Nanobody edits against a hydrogenase maturation protease

The target was a hydrogenase maturation protease from a Gammaproteobacteria bacterium. Its site was a mostly helical surface, with a hydrophobic patch bordered by charged side chains.

Target sequence: MKRVICLGSYQGNDVVAWRLADALQRGAEQRGDFEVLRCASPAQMLSLCAGTTALIVIDATPDLPPGCVRRVSEAELAGRPDCYPGCSSHGVDLLTALGVARALGDLPTRFAILGLGVGDGEPEQLVRHSLPAVLAELEKI

Starting nanobody: EVQLVESGGGLVQTGDSLRLSCAASGSLSGIISMAWFRQAPGKQRELVARVISDGEINYADFAKVRFTISRDTAKQTVYLQMSSLRPEDTAVYYCAVLDVDGRYWGQGTQVTVSS

The two are predicted to dock like this:
């Protein structure tokens, strides 16, 4: 089972990640064998990683252009000293949670982190622009 | 309504080449990937090759050397060039399209490779 975990909330810029989750869920039964989960924190994500053959984690990333989707390395999540103010508040906590999940053997070998560009614009428009790229990553993984 | 029309199948001899094509028509919102699958009698359907909207291509191990997938984005058409065909390539070949709104399958085209 492929799984997508969208880190977000119903408030602020993080809402785009959960609106993307809504769009993915609406088409999941037509598109194939993946499930979509929301979570509000990397700590909650730990309980959601196990039992998958492939896992994508999506996190809002203020330093990407709105609606842009890109694979994000764990080095980028570490908030390297040259990261801008406004990097996702999830970055360091997400890296920590991934380290714990990996140590427990809960991360599948097919694993990716996708940054979702947020900022100016209506959430629905951002989701419409980002959805094709997320679906393409699901095909690849 | 989306329609996928495959063509190019047939009966050929070992060592021959065939080119399959599949044209997608109808209400497609945005094609994510186009692919070829095959199903031999008594076997499960298996991926042959896939091209993704960003240009990335995936091949099954058996297809990497002998088959080439390509697409014509303007015509919404995907091709499978099959070379050095062998009897074990005998199968029904299916076109598959993943669109933003769903996954669609063609009716299949028979490829038969004789000794």
């Amino acid at each position: 089972m492929k799984r997508v975990i969208c880190l977000g909330s119903y408030q602020g810029n993080d809402v785009v990640a959960w609106r993307l989750a809504d769009a993915l869920q609406r088409g999941a039964e037509q598109r194939g064998d993946f499930e979509v989960l929301r979570c509000a924190s990397p700590a909650q994500m730990l309980s959601l990683c196990a039992g998958t053959t492939a896992l994508i984690v999506i996190d809002a990333t203020p330093d990407l252009p709105p609606g842009c989707v890109r694979r994000v390395s764990e080095a980028e999540l570490a908030g390297r000293p040259d990261c801008y103010p406004g990097c996702s508040s999830h970055g360091v906590d997400l890296l920590t949670a991934l380290g714990v999940a990996r140590a427990l053997g809960d991360l599948p070998t097919r694993f990716a982190i996708l940054g979702l560009g947020v900022g100016d614009g209506e959430p629905e428009q951002l989701v419409r622009h980002s959805l094709p790229a997320v679906l393409a990553e699901l095909e690849k993984i | 309504e989306v329609q996928l029309v495959e063509s190019g199948g047939g009966l050929v001899q070992t060592g021959d080449s065939l080119r399959l094509s599949c044209a997608a028509s109808g209400s497609l919102s945005g094609i994510i990937s186009m692919a070829w699958f095959r199903q031999a009698p008594g076997k499960q359907r298996e991926l042959v090759a896939r091209v993704i909207s960003d240009g990335e291509i995936n091949y099954a191990d058996f297809a990497k050397v002998r088959f080439t997938i390509s697409r014509d984005t303007a015509k919404q058409t995907v091709y499978l060039q099959m070379s050095s065909l062998r009897p074990e390539d005998t199968a029904v070949y299916y076109c598959a399209v993943l669109d933003v709104d769903g996954r669609y399958w063609g009716q299949g085209t028979q490829v038969t490779v004789s000794s």

Residues were numbered sequentially along each chain, without an antibody scheme. The structures were computed, as was every call on whether an edit changed binding; nothing was measured.

Trial 1. Predicted binding with tryptophan in place of Ile52 in CDR2 and glutamine in place of Asp101 in CDR3 worsened sharply against the starting design. Ile52 had rested against target Ala136, Glu139 and Lys140, while Asp101 only grazed target Gln30. No reliable complex emerged. The bulky indole may have crowded the helix, but the edits were not separated.

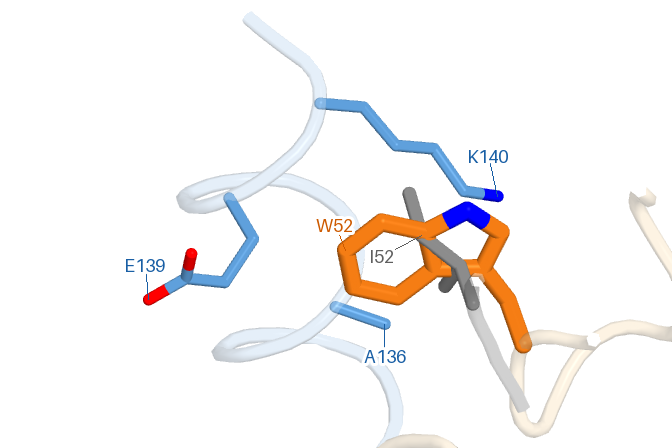
Tryptophan (orange, new) in place of Ile52 (gray, old), with target Ala136, Glu139 and Lys140 (blue). Here and below, any dashes link polar atoms that lie close in one sampled model; the text counts only contacts that most of the models share.

Trial 2. With lysine in place of Arg50 and tyrosine in place of Glu56, both in CDR2, modelled binding was stronger than at the start. Lysine kept the salt bridge to target Glu139 and added a hydrogen bond to its backbone. Tyrosine gave up a salt bridge to target Lys140 but still lay against it, as suits a ring beside lysine's hydrocarbon stem. Either edit could have helped, and both went into the current lead.

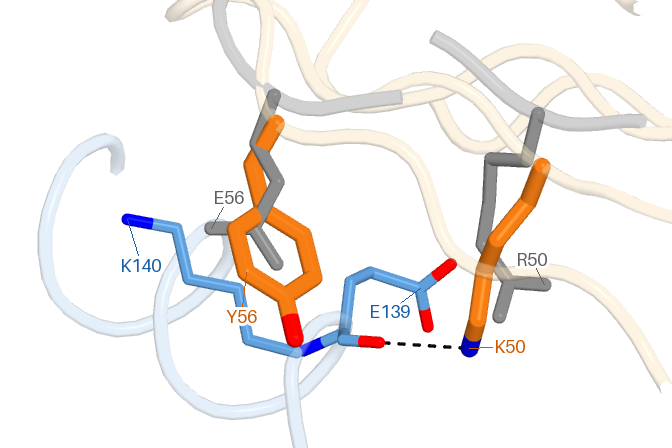
Lysine in place of Arg50 and tyrosine in place of Glu56, with target Glu139 and Lys140.

Trial 3. Looked at glycine in place of Lys50 and arginine in place of CDR3's Val100. Predicted call: greatly reduced binding. The nanobody could not be placed with confidence. Glycine removed the charge paired with target Glu139, and Val100, whose backbone had bonded to target Arg31, became a long cation that Arg31 might repel.

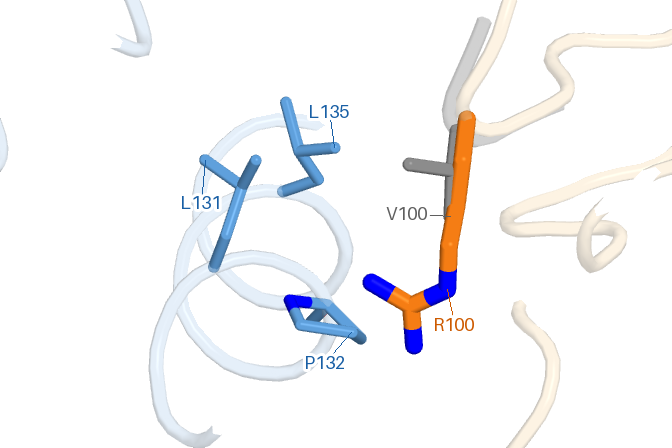
Arginine in place of Val100, overlaid on the earlier pose, with target Leu131, Pro132 and Leu135.

Trial 4. Basically, isoleucine in place of Leu98 in CDR3 pushed predicted binding upward. Both isomers sat against target Arg31 and Glu139. Nearby, binder Arg103 gained a backbone hydrogen bond to target Gln30 and lost its salt bridge to Glu139. Branching nearer the backbone may have reseated the loop, though the contacts did not clearly explain the gain. Ile98 joined the current lead.

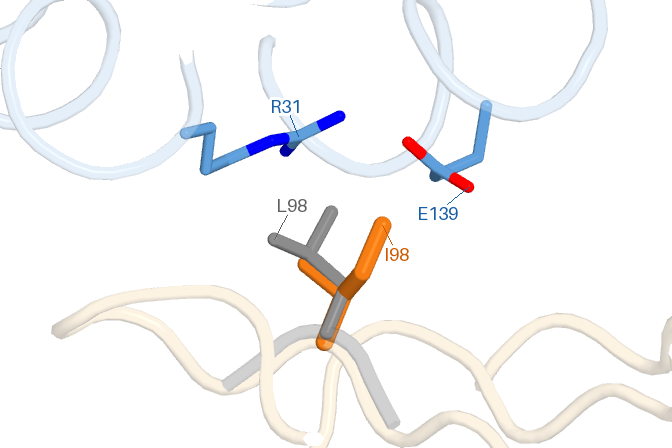
Isoleucine in place of Leu98, with target Arg31 and Glu139.

Trial 5. Computed affinity with tyrosine in place of Lys50 and histidine in place of Ile98: much reduced. No dependable pose was found. Lys50 had lain near the like charge of target Lys2, but any relief from removing it was probably outweighed by losing the Glu139 salt bridge. Histidine also put a polar ring where isoleucine had fitted against target Arg31 and Glu139.

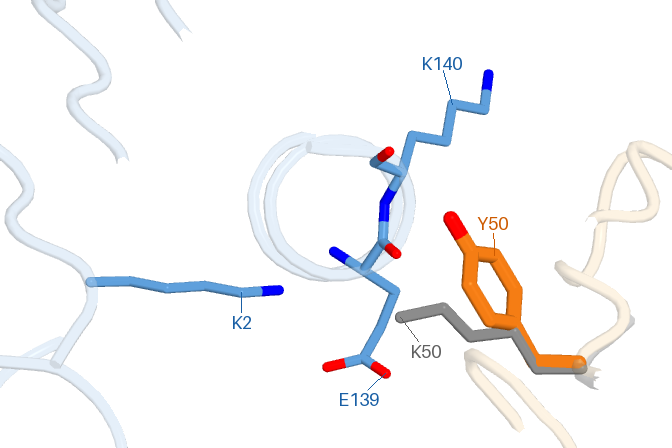
Tyrosine in place of Lys50, overlaid on the earlier pose, with target Lys2, Glu139 and Lys140.

Trial 6. Were asparagine adopted in place of Lys50 and leucine in place of Gly102, the target was expected to be held far more weakly. The binding mode became uncertain. Short, neutral asparagine could not form the salt bridge to target Glu139, and leucine added bulk where CDR3 had only brushed target Gln30 and Arg31.

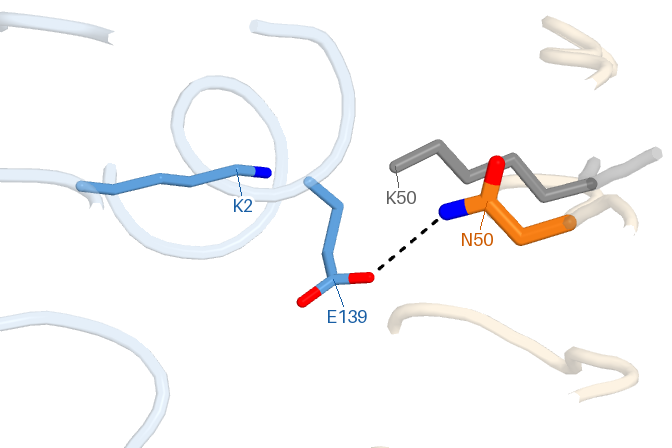
Asparagine in place of Lys50, with target Lys2 and Glu139.

Trial 7. Predicted binding with phenylalanine in place of Ser33 in CDR1 and threonine in place of Ile52 worsened greatly, leaving no trustworthy complex. Ser33 had nestled against target Glu139 and made a hydrogen bond that a phenyl ring cannot. Threonine may also have offered too little hydrophobic surface to target Ala136 and Lys140.

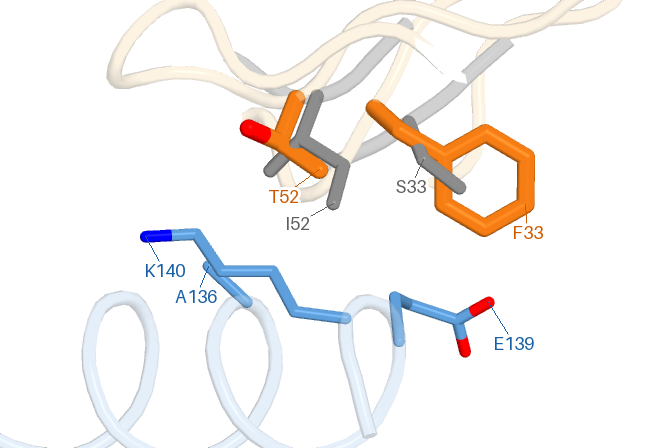
Threonine in place of Ile52 and phenylalanine in place of Ser33, with target Ala136, Glu139 and Lys140.

Trial 8. With histidine in place of Ser33 and asparagine in place of CDR3's Arg103, modelled binding was far weaker than for the current lead. The pose was unresolved. Arg103, though close to the like-charged target Arg31, had bonded to Gln30 through the backbone and formed a salt bridge with target Asp33. Losing that bridge, crowding target Glu139 with histidine, or both could have been responsible.

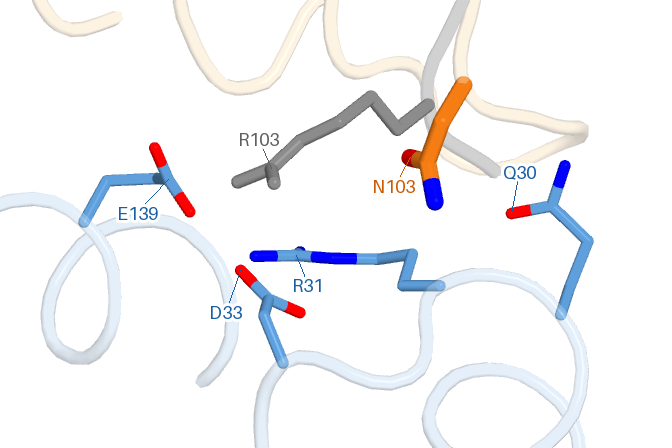
Asparagine in place of Arg103, overlaid on the earlier pose, with target Gln30, Arg31, Asp33 and Glu139.

Trial 9. Looked at tryptophan in place of Ile32 in CDR1 and tyrosine in place of Arg103. Predicted call: sharply reduced binding. No convincing arrangement appeared. Ile32 had covered target Pro132, Leu135 and Ala136, a hydrophobic patch perhaps too confined for an indole. Tyrosine lacked the charge that had paired with target Asp33.

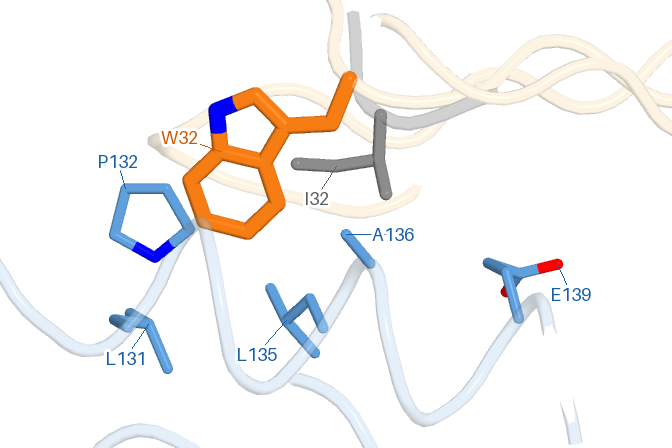
Tryptophan in place of Ile32, with target Leu131, Pro132, Leu135, Ala136 and Glu139.

Trial 10. Basically, glycine in place of Ser33 pushed predicted binding downward. The position lost its hydrogen bond and packing with target Glu139. Elsewhere, binder Val100 reached target Leu135, while binder Ile98 left target Arg31. As a lone edit, it suggested that serine contributed its hydroxyl as well as its small size.

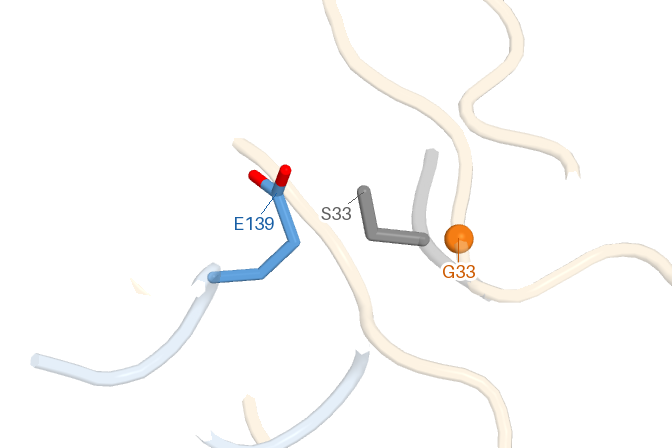
Glycine in place of Ser33, with target Glu139.

Trial 11. Computed affinity with lysine in place of Ile52: greatly reduced. Isoleucine's fit against target Ala136, Glu139 and Lys140 gave way to an unreliable pose. Despite the nearby glutamate, a long cation seemed ill suited to a close packing position beside Lys140.

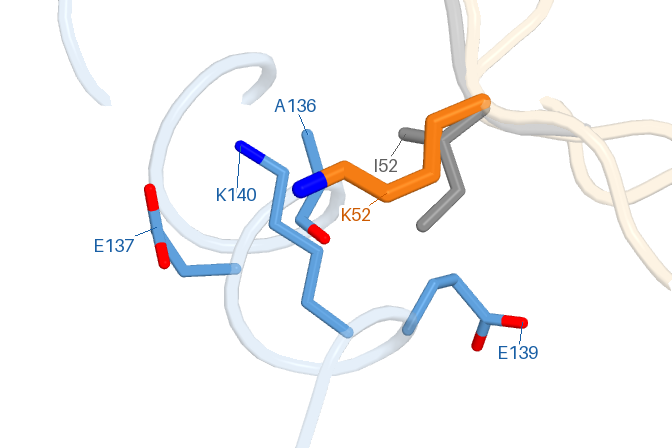
Lysine in place of Ile52, overlaid on the earlier pose, with target Ala136, Glu137, Glu139 and Lys140.

Trial 12. Were glycine adopted in place of Ser53 and serine in place of Tyr56, the target was expected to be held about equally tightly. Ser53's faint contact with target Ala136 lapsed, and Ser56 merely skimmed target Lys140, where tyrosine had packed. These CDR2 side chains appeared to carry little of the interface. The current lead stayed.

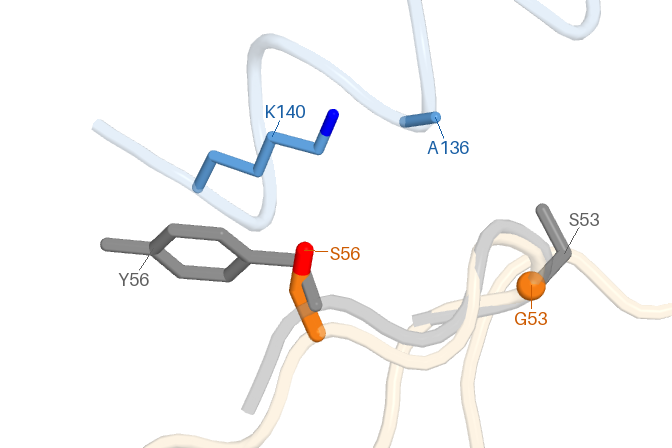
Serine in place of Tyr56 and glycine in place of Ser53, with target Ala136 and Lys140.

Trial 13. Predicted binding with phenylalanine in place of Ser33 and serine in place of Asp101 worsened severely, with no credible pose. Because Asp101 had hardly reached target Gln30, suspicion fell on the ring replacing the hydroxyl at target Glu139, although that edit was not isolated.

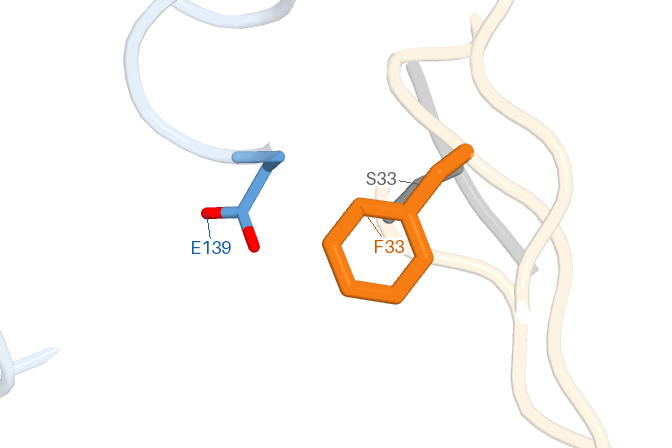
Phenylalanine in place of Ser33, with target Glu139.

Trial 14. With valine in place of Ile52 and threonine in place of CDR3's Tyr104, modelled binding was stronger than for the current lead. Valine, smaller but still branched and hydrophobic, kept target Ala136 and Lys140 while releasing Glu139. Neither residue at binder position 104 made a lasting contact, yet binder Val100 now settled against target Leu131 and Leu135. Either edit might have allowed that hydrophobic fit, and both were carried forward.

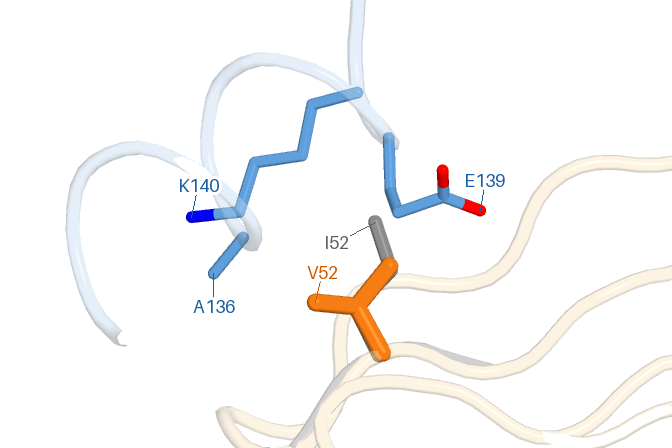
Valine in place of Ile52, with target Ala136, Glu139 and Lys140.

Trial 15. Looked at isoleucine in place of Val100. Predicted call: essentially no change in binding. The longer side chain kept target Leu131 and exchanged Leu135 for Pro132, apparently an even hydrophobic trade. The current lead kept valine.

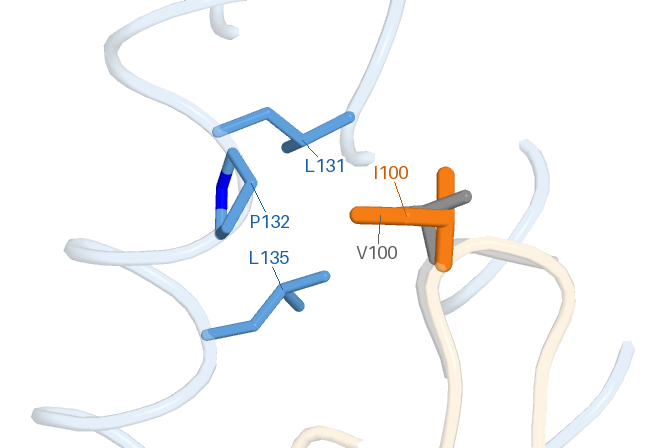
Isoleucine in place of Val100, with target Leu131, Pro132 and Leu135.

Trial 16. Basically, histidine in place of Ser33 and tyrosine in place of Val100 pushed predicted binding steeply downward. The complex could not be modelled reliably. Rings replaced compact side chains at target Glu139 and at target Leu131 and Leu135, and either may have been too large.

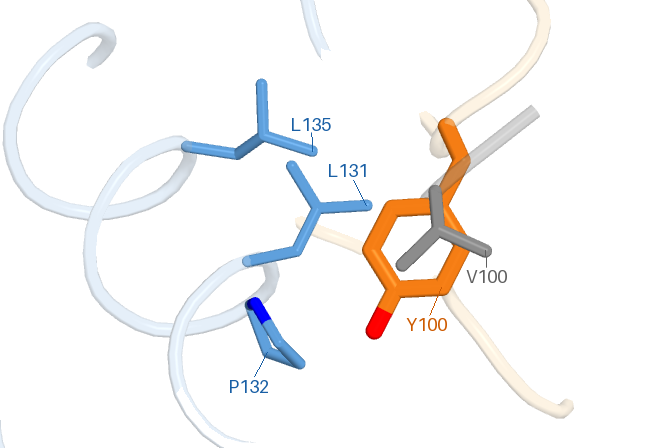
Tyrosine in place of Val100, with target Leu131, Pro132 and Leu135.

The best design came from trial 14 and was predicted to bind far better than the start. It carried the new residues Lys50, Val52, Tyr56, Ile98 and Thr104.

Final nanobody: EVQLVESGGGLVQTGDSLRLSCAASGSLSGIISMAWFRQAPGKQRELVAKVVSDGYINYADFAKVRFTISRDTAKQTVYLQMSSLRPEDTAVYYCAVIDVDGRTWGQGTQVTVSS

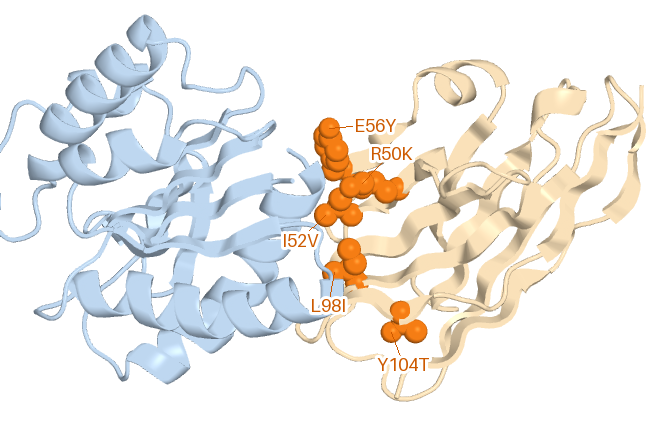
The final complex, with the target pale blue, the binder pale orange and side chains that differ from the start as orange spheres.

The predictions favored surrounding target Glu139 with a small hydrogen-bond donor at binder position 33, a positive charge at 50 and isoleucine at 98. They favored compact, branched hydrophobic side chains along the same helix: binder Ile32 on target Leu135 and Ala136, binder Val52 on target Ala136 and Lys140, and valine or isoleucine at binder position 100 by target Leu131. Salt bridges from binder Asp54 to target Lys140 and binder Arg103 to target Asp33 completed the interface, though neither was tested alone. Binder positions 53 and 56 seemed tolerant.

The predictions disfavored glycine at binder position 33 and lysine at 52. On the weaker evidence of paired edits, they also argued against rings at 32, 33, 52, 98 or 100, and against removing the positive charge at 50 or 103.